# Changing a nanobody against a viral tail assembly chaperone

The target is the tail assembly chaperone of Prokaryotic dsDNA virus sp.

Target sequence: MANKKRGFIDLQIGGKKRTLHFSMNFWSEFTEQMNIPLQDIGLAFEKGISLKGIRALIYSALLANDQEQGNVIDYTLFSVGTWLDNLDSEKINDIVQTMLESKILGISMSENVKPGKAKPSKAK

Starting nanobody sequence: QVQLQESGGGLVQAGGSLRLSCAVSGITFSRYTMYWYRQAPGKQRELVAIIFRDGSTSYADSAKGRFTISRDNTKNTVYLQMDNLKPEDTAVYYCNAENAFGDYWGQGTQVTVSS

Here is the predicted structure of the unmutated complex.
Amino acid sequence: MANKKRGFIDLQIGGKKRTLHFSMNFWSEFTEQMNIPLQDIGLAFEKGISLKGIRALIYSALLANDQEQGNVIDYTLFSVGTWLDNLDSEKINDIVQTMLESKILGISMSENVKPGKAKPSKAK
Amino acid sequence: QVQLQESGGGLVQAGGSLRLSCAVSGITFSRYTMYWYRQAPGKQRELVAIIFRDGSTSYADSAKGRFTISRDNTKNTVYLQMDNLKPEDTAVYYCNAENAFGDYWGQGTQVTVSS
């Protein structure tokens, strides 16, 4: 069974068990892949994320874990794209929920913004 | 279709209590983290409480010690117990969920706390 720590999820994908980690390394890579600043990343989710976005999400979380552990990177963004056929909507949801939970824990509740949503602006 | 329906709002005197409910359909409820937000007139919508898939919780500073979020996965319902209510708690309260395909909100339920 997958690691029970928040921000981690294990998948059988690309021919083996792989771990996704939604660390700040993930958010750095994902925002670059999406070409969206961290403060605006909620726009990627507001109307639903594209398949390219789902691919970037999974790739960035795999990369974050593997680089943190010093593992060999044996995939590309596009090879992750080919693996999407093996993920059903429930698994994609589990991945996204794990991501959302990690952002909230990693960002102060004093901002009152969940991951992927616009930061509350100053009231006038 | 994903539907969130809040209920349980109303008028209450300061120091009183209310219990909000949010009935959820169109998702596998137990696989979702659920949120309560509120919005007072002329203010930005603000997060109030979170209940994670594992049942653990987190609260905004304004809610700590007075509000309790809970869930019943057999009824697909999330709750917000609000105790020791203050006039500052007057707002429309919304439940919320999010996935890869959308950001889902209920219509809101009005809570009005009189002094």

All structures and binding outcomes here are computed predictions, not assay results.

## Design 1: p.Thr33Leu

The binder's Thr33, in CDR1, makes a backbone hydrogen bond with target Gln97 and also hydrogen-bonds to Glu101. Of the starting nanobody and the p.Thr33Leu variant, the better predicted binder is the variant, by far. It becomes the incumbent.

Leucine keeps the backbone bond and packs against target Gln97, Leu100, Glu101 and Ile104. Burying this partly nonpolar patch probably outweighs the lost hydrogen bond.

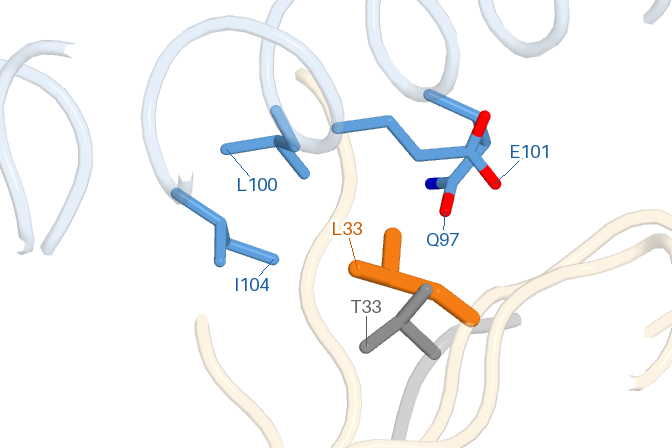
The p.Thr33Leu change, with the old side chain gray, the new one orange, and target Gln97, Leu100, Glu101 and Ile104 blue. Throughout, dashed lines are the polar contacts of just the one model drawn; only those that persist from model to model count as bonds in the text.

## Design 2: p.Leu33Ile and p.Ile50Met

Binder Leu33 covers that patch, and Ile50 in CDR2 also touches target Ile104. The predicted consequence for complex formation is a loss.

Met50 adds contact with target Met109, but Ile33 stops packing against target Gln97 and Ile104. Branching near the backbone may fit poorly, though neither change is tested alone.

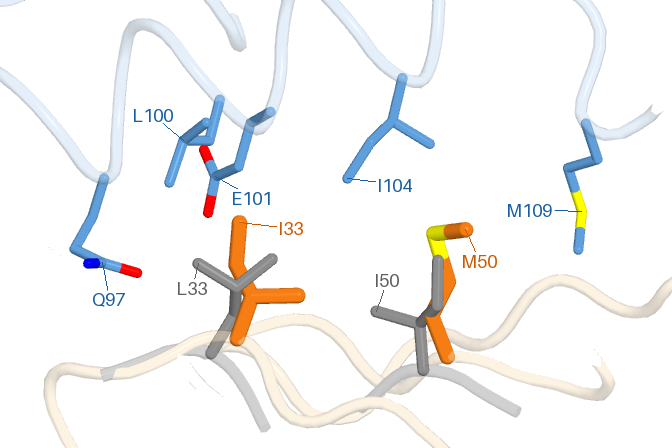
The p.Leu33Ile and p.Ile50Met changes beside target Gln97, Ile104 and Met109.

## Design 3: p.Arg53Lys and p.Gly102Thr

In CDR2, Arg53 touches target Gln97, hydrogen-bonds to Thr98 and forms a salt bridge with Glu101. In CDR3, Gly102 grazes target Phe45, Glu46 and Gly48. The binder bearing both changes is predicted to stick far worse than the incumbent.

No reliable pose emerges. Lysine may fail to reproduce arginine's hydrogen bonding, or threonine may crowd CDR3.

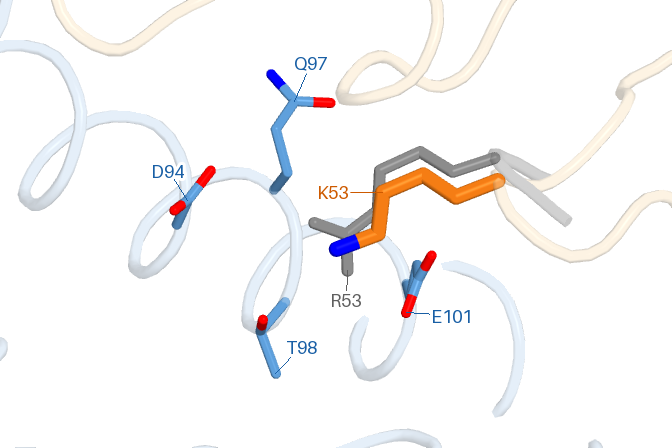
The p.Arg53Lys change near target Asp94, Gln97, Thr98 and Glu101.

## Design 4: p.Phe52Tyr

Phe52 in CDR2 rests against target Arg6, Glu101 and Ile104. With tyrosine in place, the target is predicted to be engaged worse than by the incumbent.

Of those partners, only Glu101 remains. The added hydroxyl may be awkward to accommodate in this pose.

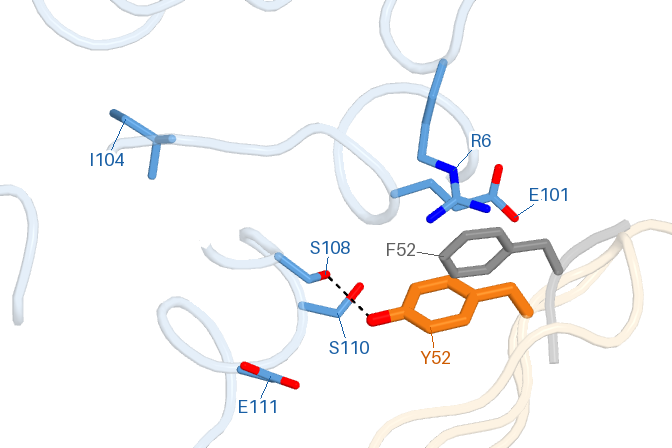
The p.Phe52Tyr change near target Arg6, Glu101 and Ile104.

## Design 5: p.Ile50Asp

Binder Ile50 makes a nonpolar contact with target Ile104. Between the incumbent and the aspartate variant, the prediction strongly favors the incumbent.

The variant cannot be placed with confidence. In this setting, a charge beside a hydrophobic side chain is probably costly.

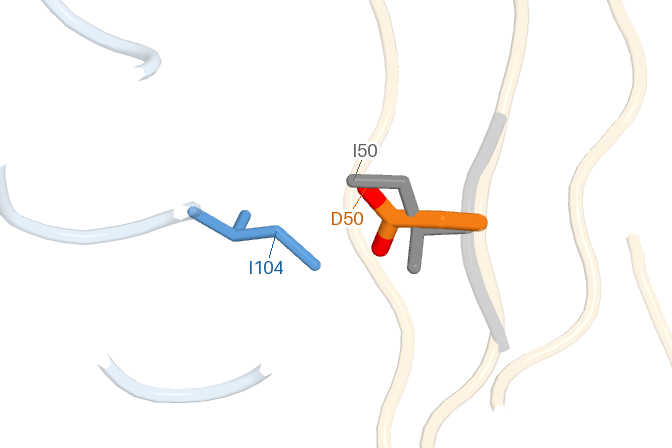
The p.Ile50Asp variant laid onto the incumbent's pose, beside target Ile104.

## Design 6: p.Tyr35Leu and p.Glu98Asp

Tyr35 in CDR1 touches target Ile104. Glu98 in CDR3 has a backbone bond to target Gln97, packing with Leu100 and a salt bridge to Lys114. The computed effect on binding is a large loss.

The pose shifts, Leu35 hardly reaches target Ile104, and Asp98 lacks the salt bridge. Either shorter side chain could be responsible.

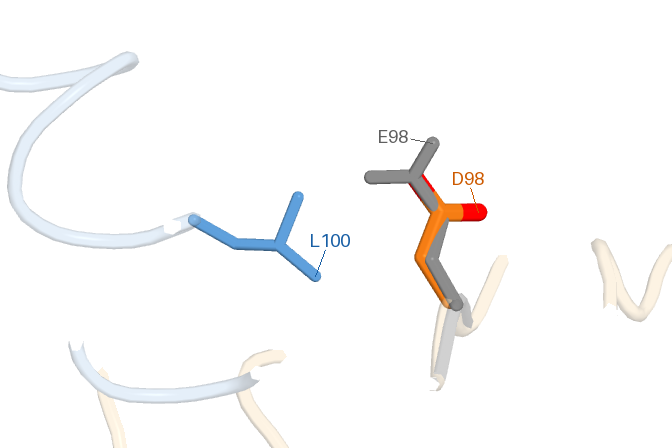
The p.Glu98Asp change beside target Leu100, with the old binder laid onto the new pose.

## Design 7: p.Phe101Met and p.Gly102Val

Phe101 and Gly102 in CDR3 only brush the target stretch from Phe45 to Gly48. The binder carrying these changes is expected to hold on far less well than the incumbent.

Met101 stays peripheral, Val102 has no stable contact, and binder Asp103 loses target Glu46. Glycine's small size or flexibility may matter, but these sparse contacts explain little.

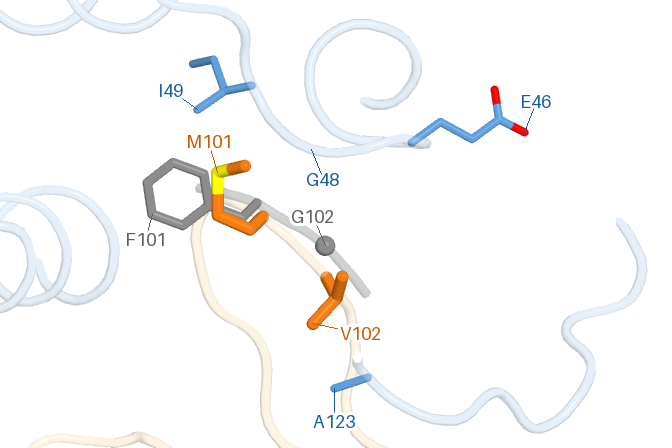
The p.Phe101Met and p.Gly102Val changes near target Glu46, Gly48 and Ile49.

## Design 8: p.Phe52Asn

The ring of binder Phe52 meets target Arg6, Glu101 and Ile104. With asparagine there, modelled engagement is weaker than the incumbent's.

Like tyrosine, asparagine retains only target Glu101, suggesting that broad packing is what counts here.

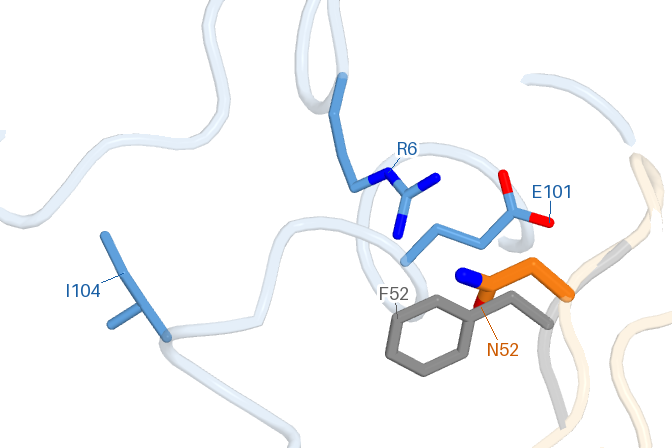
The p.Phe52Asn change beside target Arg6, Glu101 and Ile104.

## Design 9: p.Ser56Thr and p.Phe101Asn

Ser56 in CDR2 hydrogen-bonds to target Arg6, while binder Phe101 skims target Lys47 and Gly48. Of incumbent and variant, the incumbent is much the better predicted binder.

The variant has no dependable pose, so contacts cannot show which change is responsible.

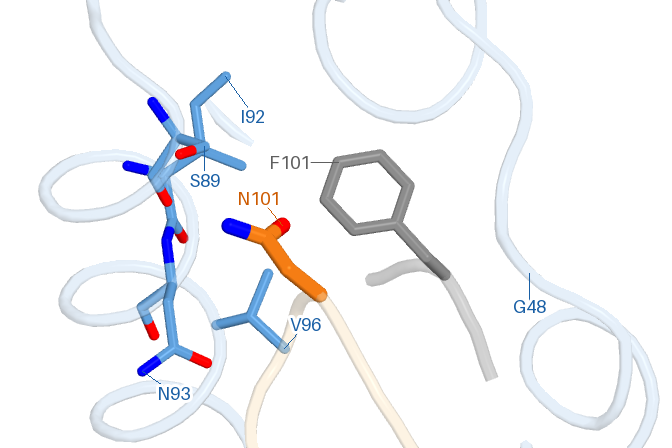
The p.Phe101Asn change laid onto the incumbent's pose, near target Gly48, Ile92 and Asn93.

## Design 10: p.Tyr32Glu and p.Leu33Arg

Tyr32 in CDR1 hydrogen-bonds to target Asn93 and lies against it and Gln97. Binder Leu33 covers the patch around target Leu100. The predicted result for complex formation is a heavy loss.

No convincing complex forms. Putting charges in place of packing side chains may disrupt the fit against the target helix.

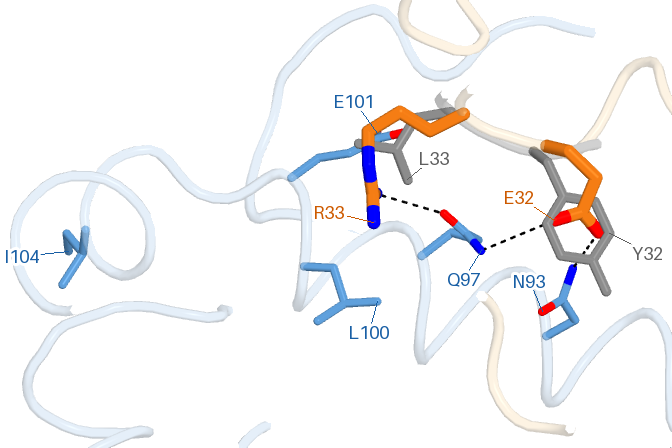
The p.Tyr32Glu and p.Leu33Arg changes near target Asn93, Gln97, Leu100 and Glu101.

## Design 11: p.Ser56Thr and p.Asn99Tyr

Binder Ser56 bonds to target Arg6, and Asn99 in CDR3 lightly touches target Asn93, Val96 and Gln97. This variant is predicted to adhere far worse than the incumbent.

Its placement is uncertain. Tyrosine may crowd the helix, but p.Ser56Thr, shared with design 9, could also be the cause.

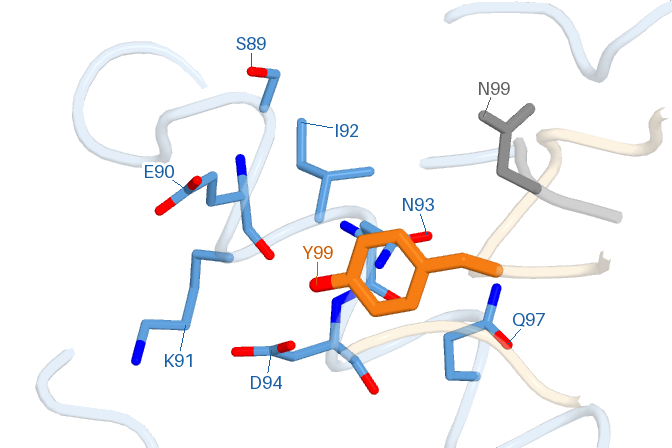
The p.Asn99Tyr change laid onto the incumbent's pose, near target Asn93, Asp94 and Gln97.

## Design 12: p.Leu33Tyr

Binder Leu33 nestles among target Gln97, Leu100, Glu101 and Ile104. With tyrosine in place, predicted engagement falls far below the incumbent's.

No trustworthy pose results. The long aromatic side chain is probably too large for the site.

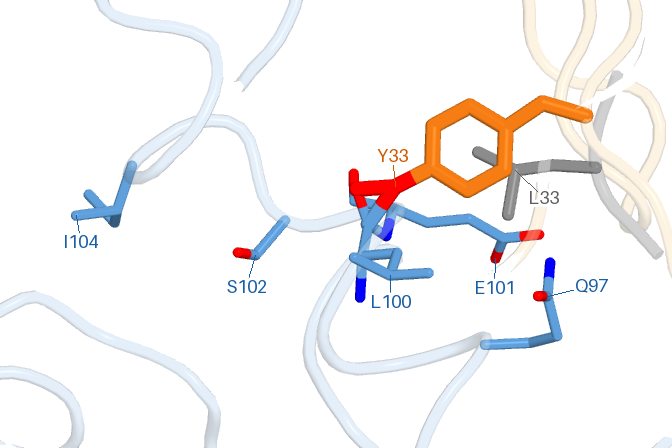
The p.Leu33Tyr change among target Gln97, Leu100, Glu101 and Ile104.

## Design 13: p.Arg31Ser and p.Gly102Asp

Arg31 in CDR1 forms salt bridges with target Glu90 and Asp94, while binder Gly102 lies near target Glu46. Between variant and incumbent, computed binding favors the incumbent by a wide margin.

The pose is unresolved. Removing the salt bridges and placing an acid near target Glu46 are both plausible causes.

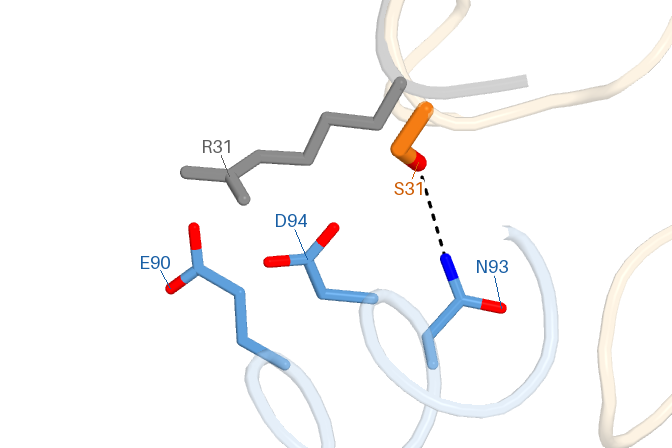
The p.Arg31Ser change beside target Glu90, Asn93 and Asp94.

## Design 14: p.Glu98Ile and p.Asp103Ser

In CDR3, Glu98 and Asp103 form salt bridges with target Lys114 and Lys117 and touch target Leu100 and Glu46, respectively. The predicted consequence for binding is a gain, and both changes join Leu33 in the new incumbent.

Ile98 packs against target Phe45 and Leu100, while Ser103 makes backbone-to-backbone hydrogen bonds with target Phe45 and Glu46. The pose shifts, and binder Tyr35 and Ile50 leave target Ile104. The new packing and backbone pairing together probably outweigh the lost salt bridges to a target loop.

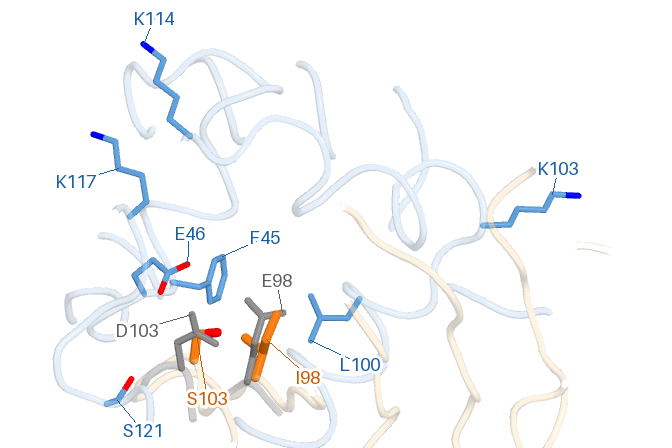
The p.Glu98Ile and p.Asp103Ser changes with target Phe45, Glu46, Leu100, Lys114 and Lys117.

## Design 15: p.Leu33His and p.Ile50Asp

Binder Leu33 now touches target Gln97, Leu100 and Glu101, while binder Ile50 has no steady partner. The binder bearing both changes is predicted to stick better than the incumbent, and replaces it.

The pose shifts again. His33 keeps the backbone bond to target Gln97 and hydrogen-bonds to Glu101, and binder Asp50 forms a salt bridge with target Lys103. The contrast with design 5 suggests that aspartate needs the altered pose, the accompanying histidine, or both.

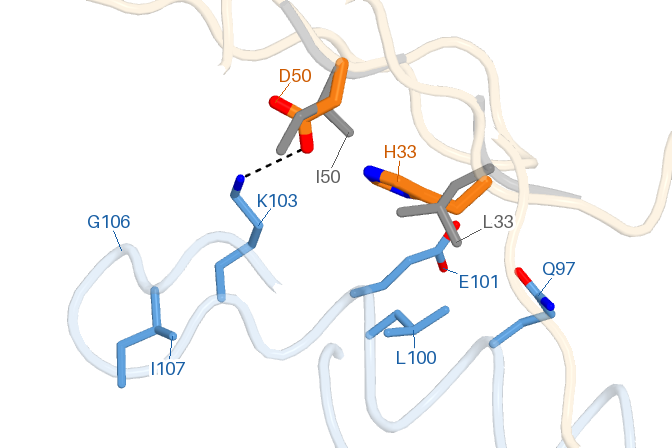
The p.Leu33His and p.Ile50Asp changes with target Gln97, Glu101 and Lys103.

## Design 16: p.Tyr32Ile

Binder Tyr32 still bonds to target Asn93 and packs against it and Gln97. With isoleucine there, the target is predicted to be engaged about as well as by the incumbent, which stays.

Ile32 touches only target Gln97, but binder Asn99, Ala100 and Phe101 pick up target Asn93, possibly compensating.

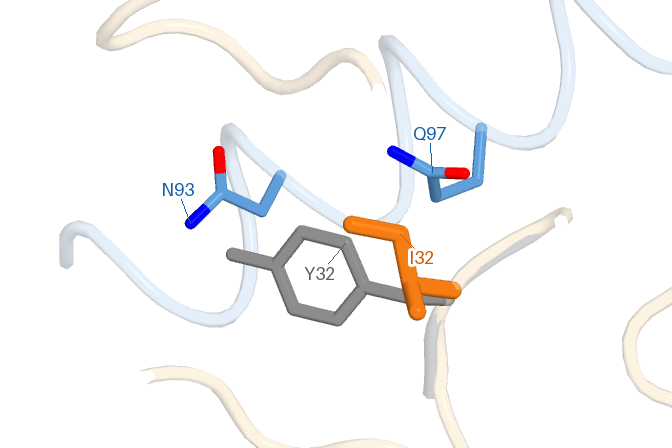
The p.Tyr32Ile change beside target Asn93 and Gln97.

## Design 17: p.Phe101Val and p.Gly102Tyr

Binder Phe101 and Gly102 remain in glancing contact with the target from Phe45 to Gly48. Of variant and incumbent, the far better predicted binder is the incumbent.

The variant finds no credible pose. Every replacement of Gly102 accompanies a large predicted loss, hinting that the loop needs glycine, although none is tested alone.

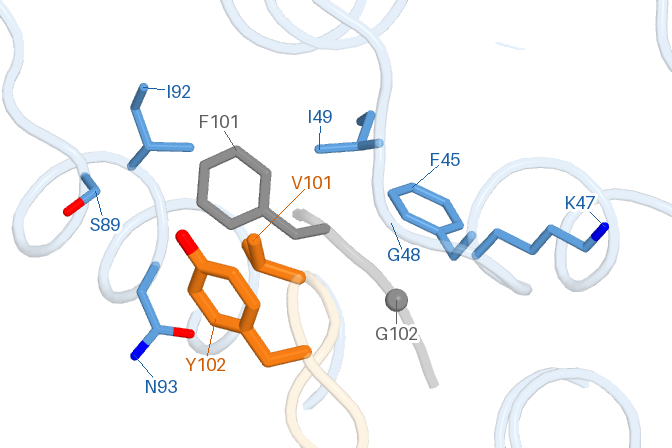
The p.Phe101Val and p.Gly102Tyr changes near target Phe45, Lys47, Gly48 and Ile49.

## Design 18: p.Phe52Tyr

Binder Phe52 now rests on target Arg6, Glu101 and Lys103. The change makes essentially no difference to predicted complex formation, and the incumbent stays.

Unlike in design 4, tyrosine keeps all of phenylalanine's partners, so this pose probably has room for the hydroxyl.

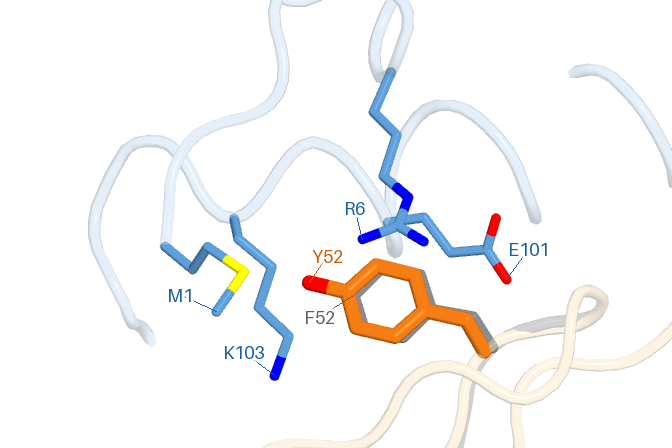
The p.Phe52Tyr change beside target Arg6, Glu101 and Lys103.

## The resulting nanobody

Design 15 is the best overall, carrying p.Thr33His, p.Ile50Asp, p.Glu98Ile and p.Asp103Ser. It is predicted to bind far better than the starting nanobody, with a confidently modelled interface.

Final sequence: QVQLQESGGGLVQAGGSLRLSCAVSGITFSRYHMYWYRQAPGKQRELVADIFRDGSTSYADSAKGRFTISRDNTKNTVYLQMDNLKPEDTAVYYCNAINAFGSYWGQGTQVTVSS

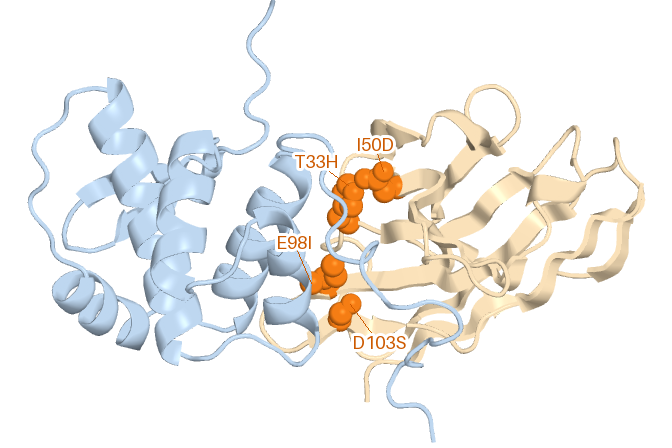
The final complex, with the target pale blue, the binder pale orange and side chains that differ from the start as orange spheres.

## What this target wants from a binder

The predictions favor positive charge facing the target's acidic helix: binder Arg31 against target Glu90 and Asp94, and binder Arg53 against target Glu101. Binder position 33 suits a moderately sized side chain, either leucine for packing or, in the best design, histidine alongside an Asp50 that reaches target Lys103. Binder position 52 favors an aromatic ring, while position 32 accepts tyrosine or isoleucine.

In CDR3, they favor hydrophobic Ile98 against target Phe45, Leu100 and Met109, together with a small, neutral Ser103 pairing with the target backbone. Binder Ala100 adds backbone pairing with target Ile49.

They disfavor tyrosine at binder position 33, asparagine at 52, and aspartate at 50 while that position faces target Ile104. Replacing binder Arg31, Arg53, Ser56, Phe101 or Gly102 also looks risky, though that evidence comes only from paired changes. When the pose shifts, a change previously predicted to weaken binding can be worth trying again.